Fitting a nanobody to a helical face of SpoIIID

The chosen site on SpoIIID, a bacterial sporulation transcriptional regulator, poses a problem of mixed chemistry. Its helices display aromatic rings beside acidic and basic side chains, so a binder must cover greasy surface without stranding a charge.

Target: MQDYIEQRVVEIGKYILATRATVRQVARFFGVSKSTVHKDVTDRLPRINQKMAKEVKKVLEHNKAERHLRGGEATRQKFLRLRQKST

Starting nanobody: QVQLQESGGGLVQAGGSLRLSCAASGSISGPSLITWYRQAPGKQREWVATMNSKGGTFYASSVEGRFTLSRDNAKNTVYLQMNSLKPEDTAVYYCNLFRGLVDYWGQGTQVTVSS

Computed backbone of the complex, before any changes:
């Protein structure tokens, strides 16, 4: 594996752990595609540092859960607005 | 082997400014991640700010708008400009360089912000 690829993969992992950044934010910061970030953290990072990969996975799963929770809240707020209008 | 030396810490009143330096004994150009952390007594180390090799920066929300990272590759030095300092910024500040799959750490510099 190229040294700069391994360096980038571990940089991405460390950045996610430090910042709690989403895949989209990581892609923007590192100037790579979201699919590259996914491959780096799901395929490449475990082969370099399995412990870090597991911790990164937890952060990404937490971020995904927060997005679903916020989506549910947004739907709930929309429903509440509809009730107000219909009364 | 890279050695890092932080400097520029000290005592400052709230609302004041300090500029921290992180001087490297070797080149800091090329693929690298430079990060400032801080640690107050009895607390976990906290991420402050990160700079990539292309000069992109990202800041913790608690310091965004007040702290600015910069670098001088010719001097192998990274700077953290800290403005509008608050007592909550009191900590030992550490510079980390991640390069060649190795973390390099400085010894830290104390920043104390009095009210």

All structures and outcomes here come from computation, not measurement. Numbering is sequential along each chain. Each trial mutates the working design, the best nanobody so far, which carries forward unless replaced.

Trial 1. Problem: Binder Phe98 lies against target Gln7, Val10, Glu11 and Lys14, and Leu101 against Glu6 and Val10. Does mutating phenylalanine 98 to serine and leucine 101 to glycine weaken binding? Solution: Yes, predicted binding is far weaker. No reliable pose emerges, probably because so much nonpolar surface leaves CDR3.

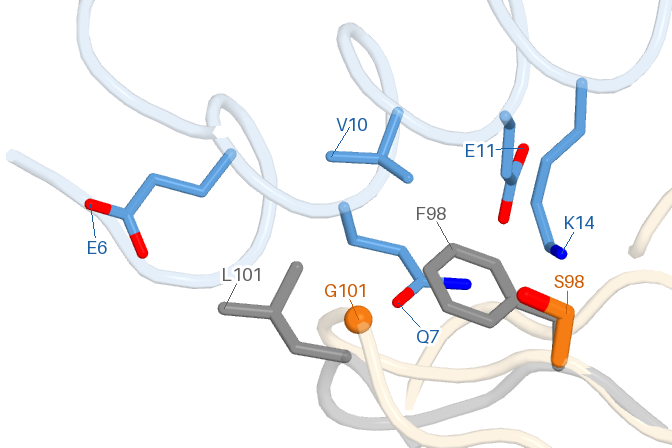
Phenylalanine 98 to serine and leucine 101 to glycine on the earlier pose, with old side chains gray, new ones orange and target Glu6, Gln7, Val10, Glu11 and Lys14 blue. These views use one predicted model apiece and draw its polar contacts as dashes; the discussion ignores those that don't recur across predictions.

Trial 2. Problem: Binder Thr50, in CDR2, grazes target Tyr15 and Phe29. Does threonine 50 to isoleucine raise, lower or preserve binding? Solution: It raises predicted binding and is kept. The pose shifts and Ile50 settles against target Tyr15 and Thr19, where hydrocarbon likely fits better than a hydroxyl.

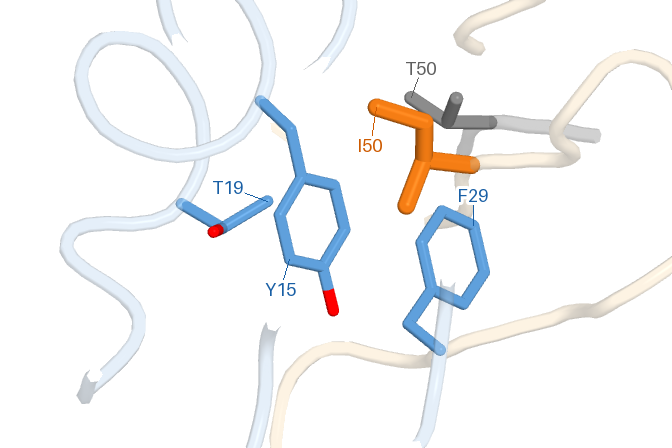
Threonine 50 to isoleucine, with target Tyr15, Thr19 and Phe29.

Trial 3. Problem: Binder Met51 brushes target Phe29, and Asp103 forms a salt bridge with Lys14. Do methionine 51 to leucine and aspartate 103 to tyrosine hold the target more firmly? Solution: No, less firmly, as modelled. In a different pose, Leu51 has no lasting contact and Tyr103 only skims target Glu11. The lost charge pair is a plausible cause.

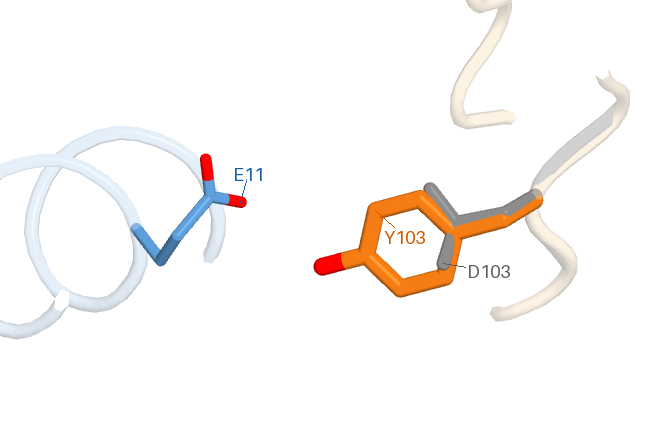
Aspartate 103 to tyrosine, with the old binder laid onto the new pose, near target Glu11.

Trial 4. Problem: In CDR1, binder Pro31 rests on target Gln7, and Leu33 on Glu11, Lys14 and Tyr15. How does a variant with proline 31 to isoleucine and leucine 33 to alanine compare? Solution: It is predicted to bind far more weakly, with no dependable pose. Either mutation could be responsible.

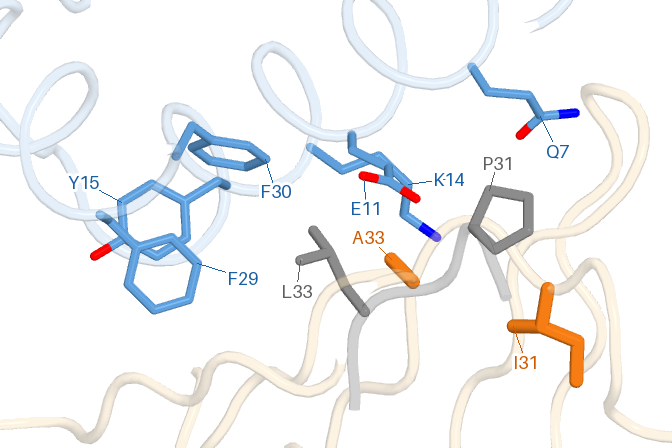
Proline 31 to isoleucine and leucine 33 to alanine, with target Gln7, Glu11, Lys14 and Tyr15.

Trial 5. Problem: Binder Pro31 touches target Gln7. Up, down or flat for proline 31 to asparagine? Solution: Predicted binding is flat. Asn31 keeps that contact, so the proline ring seems dispensable.

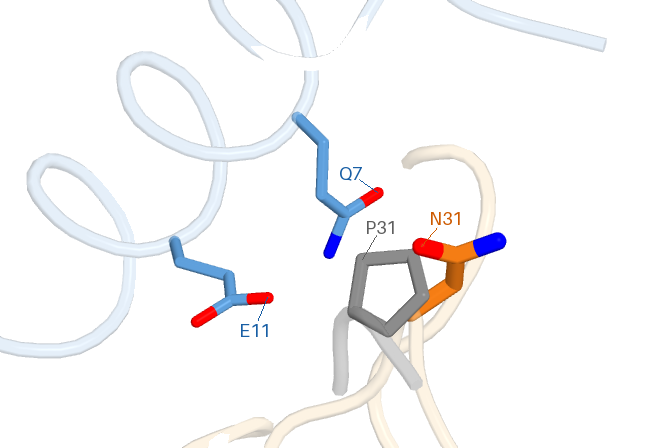
Proline 31 to asparagine, with target Gln7 and Glu11.

Trial 6. Problem: Binder Leu33 covers target Glu11, Lys14 and Tyr15. Does leucine 33 to aspartate strengthen the hold? Solution: No, predicted binding falls steeply, leaving no trustworthy pose. Aspartate presumably sacrifices nonpolar packing while bringing negative charge near target Glu11.

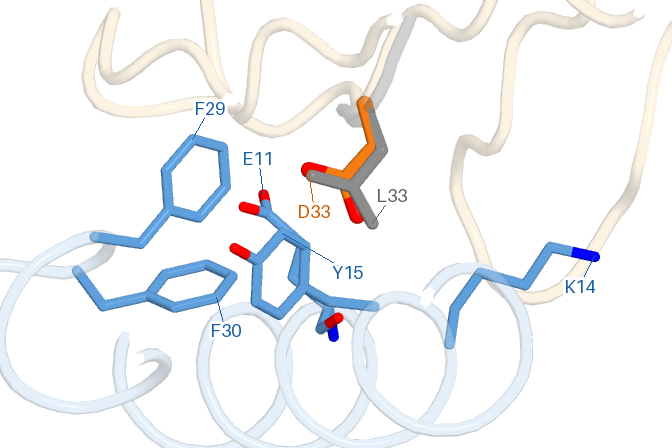
Leucine 33 to aspartate on the earlier pose, with target Glu11, Lys14 and Tyr15.

Trial 7. Problem: Binder Gly56 barely reaches target Phe29, while Phe58 contacts Tyr15, Thr19 and Phe29. Do glycine 56 to isoleucine and phenylalanine 58 to glutamine weaken binding? Solution: No, predicted binding is far stronger, and both are kept. Ile56 packs against target Phe29, while Gln58 touches both rings and hydrogen-bonds to Tyr15. Either addition could explain the gain.

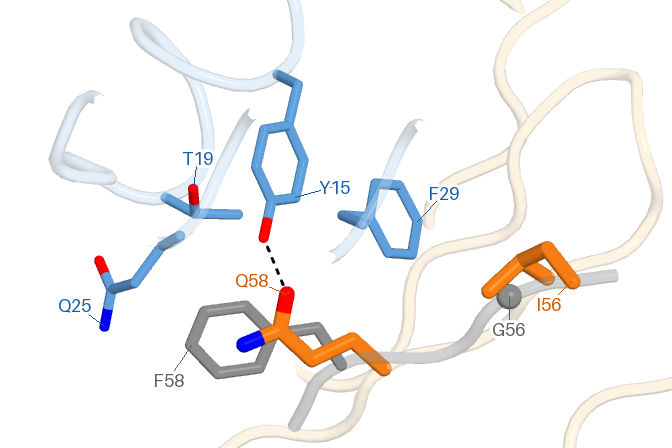
Glycine 56 to isoleucine and phenylalanine 58 to glutamine, with target Tyr15, Thr19 and Phe29.

Trial 8. Problem: Binder Leu33 now meets target Lys14 and Tyr15, and Phe98 meets target Val10, Lys14 and Met52. What do leucine 33 to glycine and phenylalanine 98 to glycine do to binding? Solution: They lower it greatly in the model. The pose shifts and the glycines scarcely touch the target, suggesting that bulk matters here.

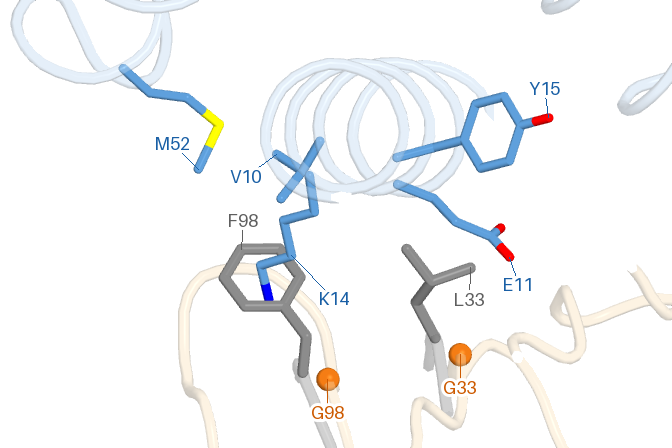
Leucine 33 and phenylalanine 98 to glycine, with target Val10, Glu11, Lys14, Tyr15 and Met52.

Trial 9. Problem: Binder Asn96 grazes target Lys14, and Leu101 lies on target Val10, Ile48 and Asn49. Do asparagine 96 to aspartate and leucine 101 to aspartate give a firmer grip? Solution: No, the predicted grip is about as firm. Asp96 pairs with target Lys14 and Asp101 hydrogen-bonds to Asn49, perhaps only repaying the cost of shedding water.

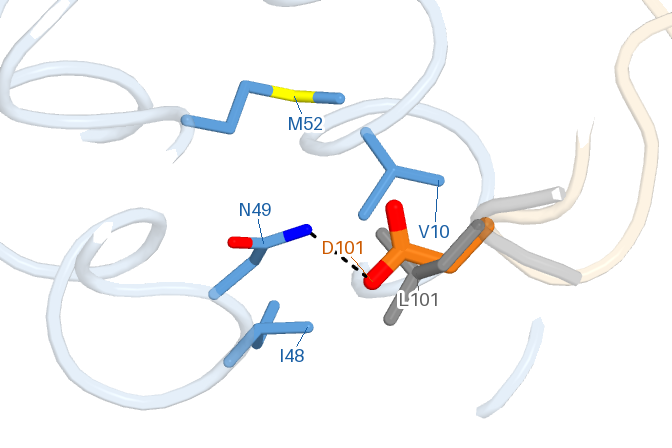
Leucine 101 to aspartate, with target Val10, Ile48 and Asn49.

Trial 10. Problem: Binder Ile50 contacts target Tyr15 and Thr19; Asn52 touches Phe29 and Phe30 and hydrogen-bonds to the Phe29 backbone. How does binding compare after isoleucine 50 to threonine and asparagine 52 to leucine? Solution: It is computed to be much weaker. Thr50 retains only target Tyr15 and Leu52 only Phe30, so lost packing and the missing hydrogen bond may both contribute.

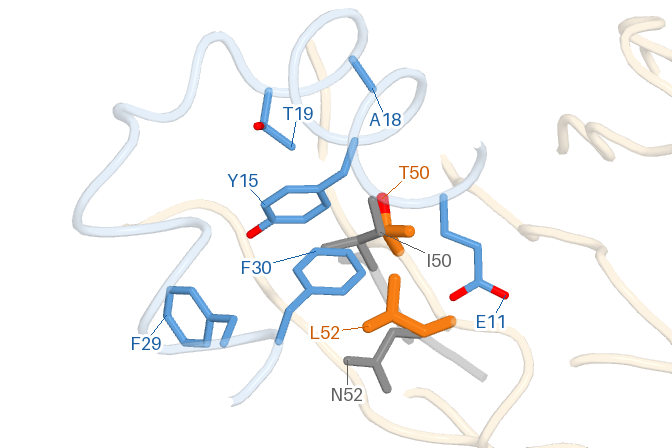
Isoleucine 50 to threonine and asparagine 52 to leucine, with target Tyr15, Thr19, Phe29 and Phe30.

Trial 11. Problem: Binder Ser32 skims target Glu11. Up, down or flat for serine 32 to histidine? Solution: Flat, by prediction. His32 makes a backbone hydrogen bond with target Glu11, which probably needs no particular side chain.

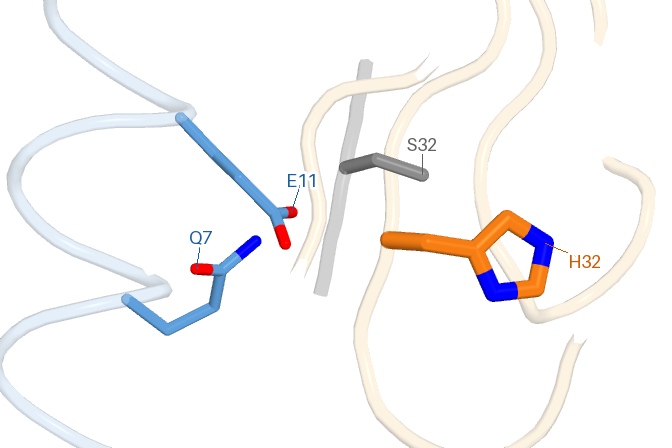
Serine 32 to histidine, with target Gln7 and Glu11.

Trial 12. Problem: Binder Asn52 touches target Phe29 and Phe30, bonding to the Phe29 backbone. Does asparagine 52 to arginine strengthen binding? Solution: No, predicted binding stays roughly level. Arg52 touches both rings, bonds to the target's Phe30 backbone and forms a salt bridge with Glu11, apparently an even trade.

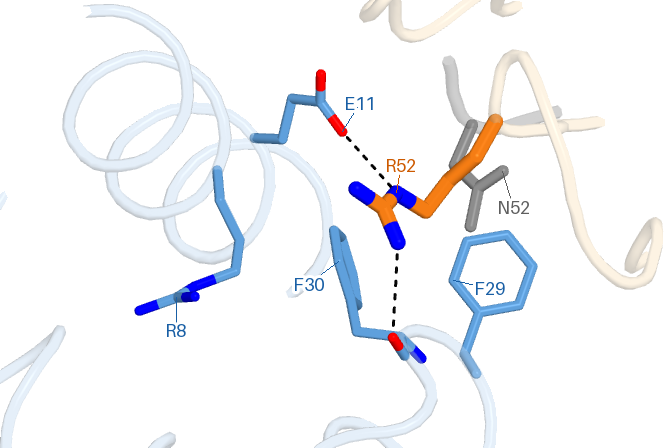
Asparagine 52 to arginine, with target Glu11, Phe29 and Phe30.

Trial 13. Problem: Binder Ser53 hydrogen-bonds to target Glu11. Does serine 53 to asparagine make a weaker binder? Solution: No, the prediction is about equivalent. Asn53 has no persistent contact, so the serine's bonding seems to add little.

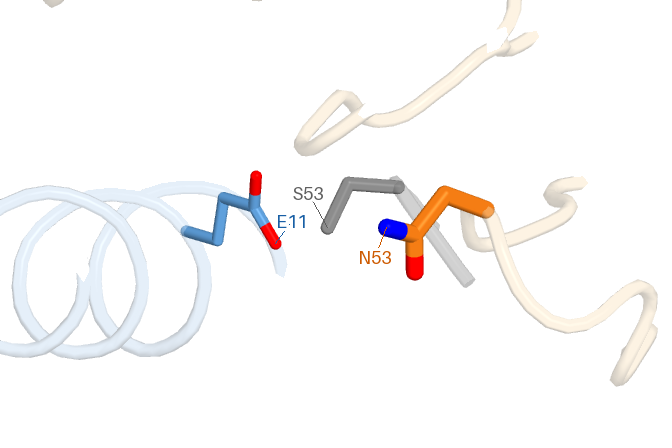
Serine 53 to asparagine, with target Glu11.

Trial 14. Problem: Binder Ile56 leans on target Phe29, while Gly100 has no stable partner. Do isoleucine 56 to threonine and glycine 100 to arginine raise, lower or preserve binding? Solution: They raise predicted binding and are kept. Thr56 stays on target Phe29, and Arg100 and Phe98 gain backbone hydrogen bonds with Gln7. CDR3 may be better seated, though neither mutation is tested alone.

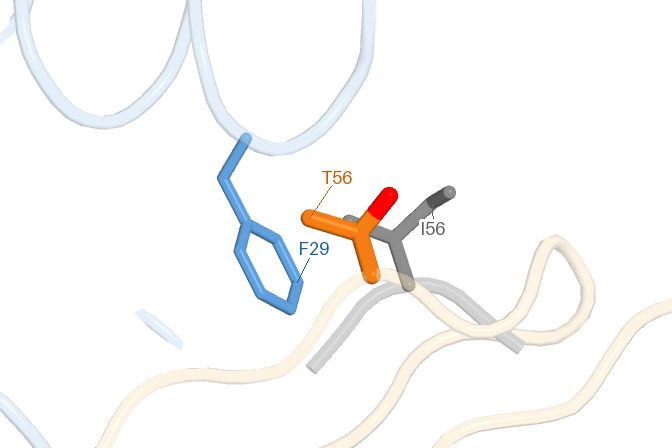
Isoleucine 56 to threonine, with target Phe29.

Trial 15. Problem: Binder Asn52 rests on target Phe29 and bonds to its backbone. Does asparagine 52 to leucine alone bind more firmly? Solution: No, less firmly, as computed. The pose shifts, and Leu52 touches target Phe29 and Phe30 without the hydrogen bond. Since arginine is tolerated, this position probably needs a donor.

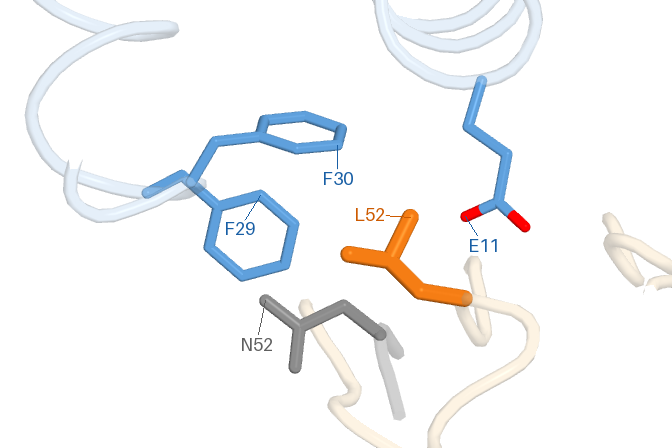
Asparagine 52 to leucine, with target Glu11, Phe29 and Phe30.

Trial 16. Problem: Binder Pro31 now only brushes target Gln7 and Glu11. How does the proline 31 to methionine variant compare? Solution: It is predicted to bind about as well. Met31 reaches target Tyr4, Gln7 and Arg8, but binder Ser32 loses its backbone bond with Glu11, possibly cancelling any benefit.

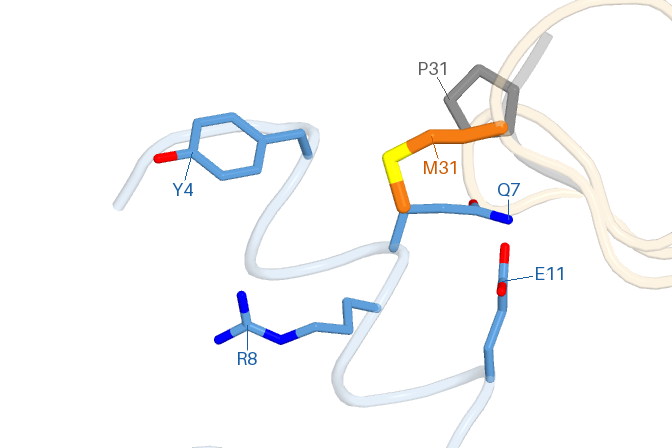
Proline 31 to methionine, with target Tyr4, Gln7, Arg8 and Glu11.

Trial 17. Problem: Binder Phe98 spans target Gln7, Val10, Glu11 and Lys14, while Arg99 grazes Gln7. Up, down or flat for phenylalanine 98 to tryptophan with arginine 99 to glycine? Solution: Predicted binding is sharply down. Trp98 keeps only target Lys14, and although Gly99 gains a backbone bond with Gln7, binder Leu101 loses its own. The larger ring may not fit, or glycine may loosen the loop.

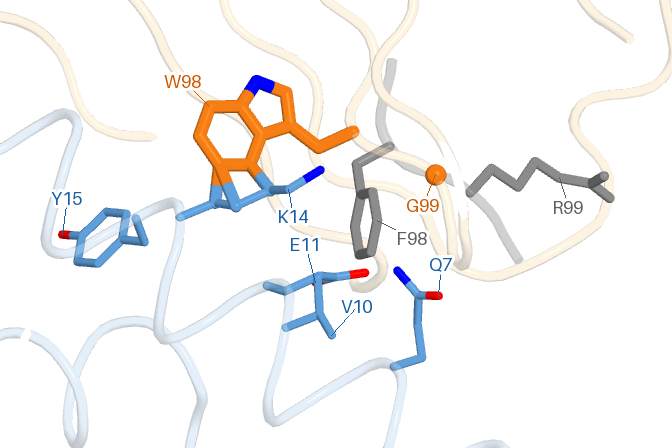
Phenylalanine 98 to tryptophan and arginine 99 to glycine, with target Gln7, Val10, Glu11 and Lys14.

Trial 18. Problem: Binder Gln58 touches target Tyr15 and Phe29, hydrogen-bonding to Tyr15. Does glutamine 58 to phenylalanine strengthen the hold? Solution: No, predicted binding is roughly unchanged. Phe58 lies against target Thr19 and Phe29 without that bond, which suggests that position 56 supplies much of the gain in trial 7.

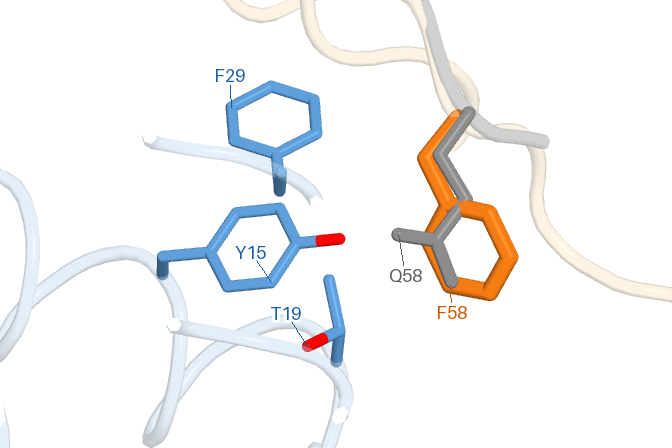
Glutamine 58 to phenylalanine, with target Tyr15, Thr19 and Phe29.

Trial 19. Problem: Binder Ile50 contacts target Tyr15 and Phe29, and Phe98 contacts Gln7, Val10, Glu11 and Lys14. Do isoleucine 50 to leucine and phenylalanine 98 to tyrosine weaken binding? Solution: No, modelled binding is about equivalent. Both replacements keep the same partners, likely because size and character change little.

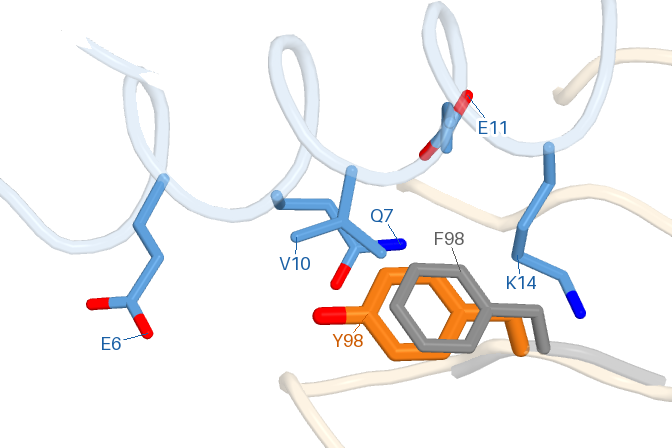
Phenylalanine 98 to tyrosine, with target Glu6, Gln7, Val10, Glu11 and Lys14.

The best design comes from trial 14 and is predicted to bind far better than the start, with a confidently modelled interface. It carries threonine 50 to isoleucine, glycine 56 to threonine, phenylalanine 58 to glutamine and glycine 100 to arginine.

Final nanobody: QVQLQESGGGLVQAGGSLRLSCAASGSISGPSLITWYRQAPGKQREWVAIMNSKGTTQYASSVEGRFTLSRDNAKNTVYLQMNSLKPEDTAVYYCNLFRRLVDYWGQGTQVTVSS

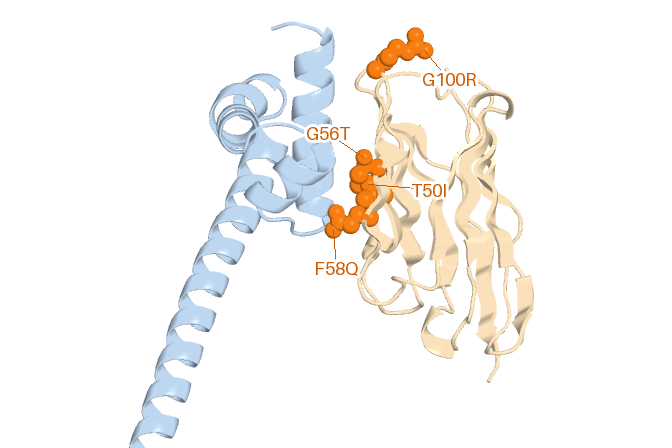
The final complex, with the target pale blue, the binder pale orange and side chains that differ from the start as orange spheres.

The predictions favor a binder that covers two neighboring patches. Along the target helix from Gln7 to Lys14, they favor binder Leu33 and a phenylalanine-sized ring at 98, with the CDR3 backbone bonding to Gln7 and Asp103 pairing with Lys14. Around target Tyr15 and Phe29, they favor a branched hydrocarbon at binder position 50, a hydrogen-bond donor at 52 and a side chain at 56 that reaches Phe29, while framework Trp47 covers target Ala18 and Thr19. Position 58 accepts glutamine or phenylalanine, and 31, 32 and 53 tolerate the single mutations tried. The predictions disfavor aspartate at 33 and leucine at 52 and, on evidence from paired mutations only, small residues at 33 or 98, tryptophan at 98 and tyrosine at 103.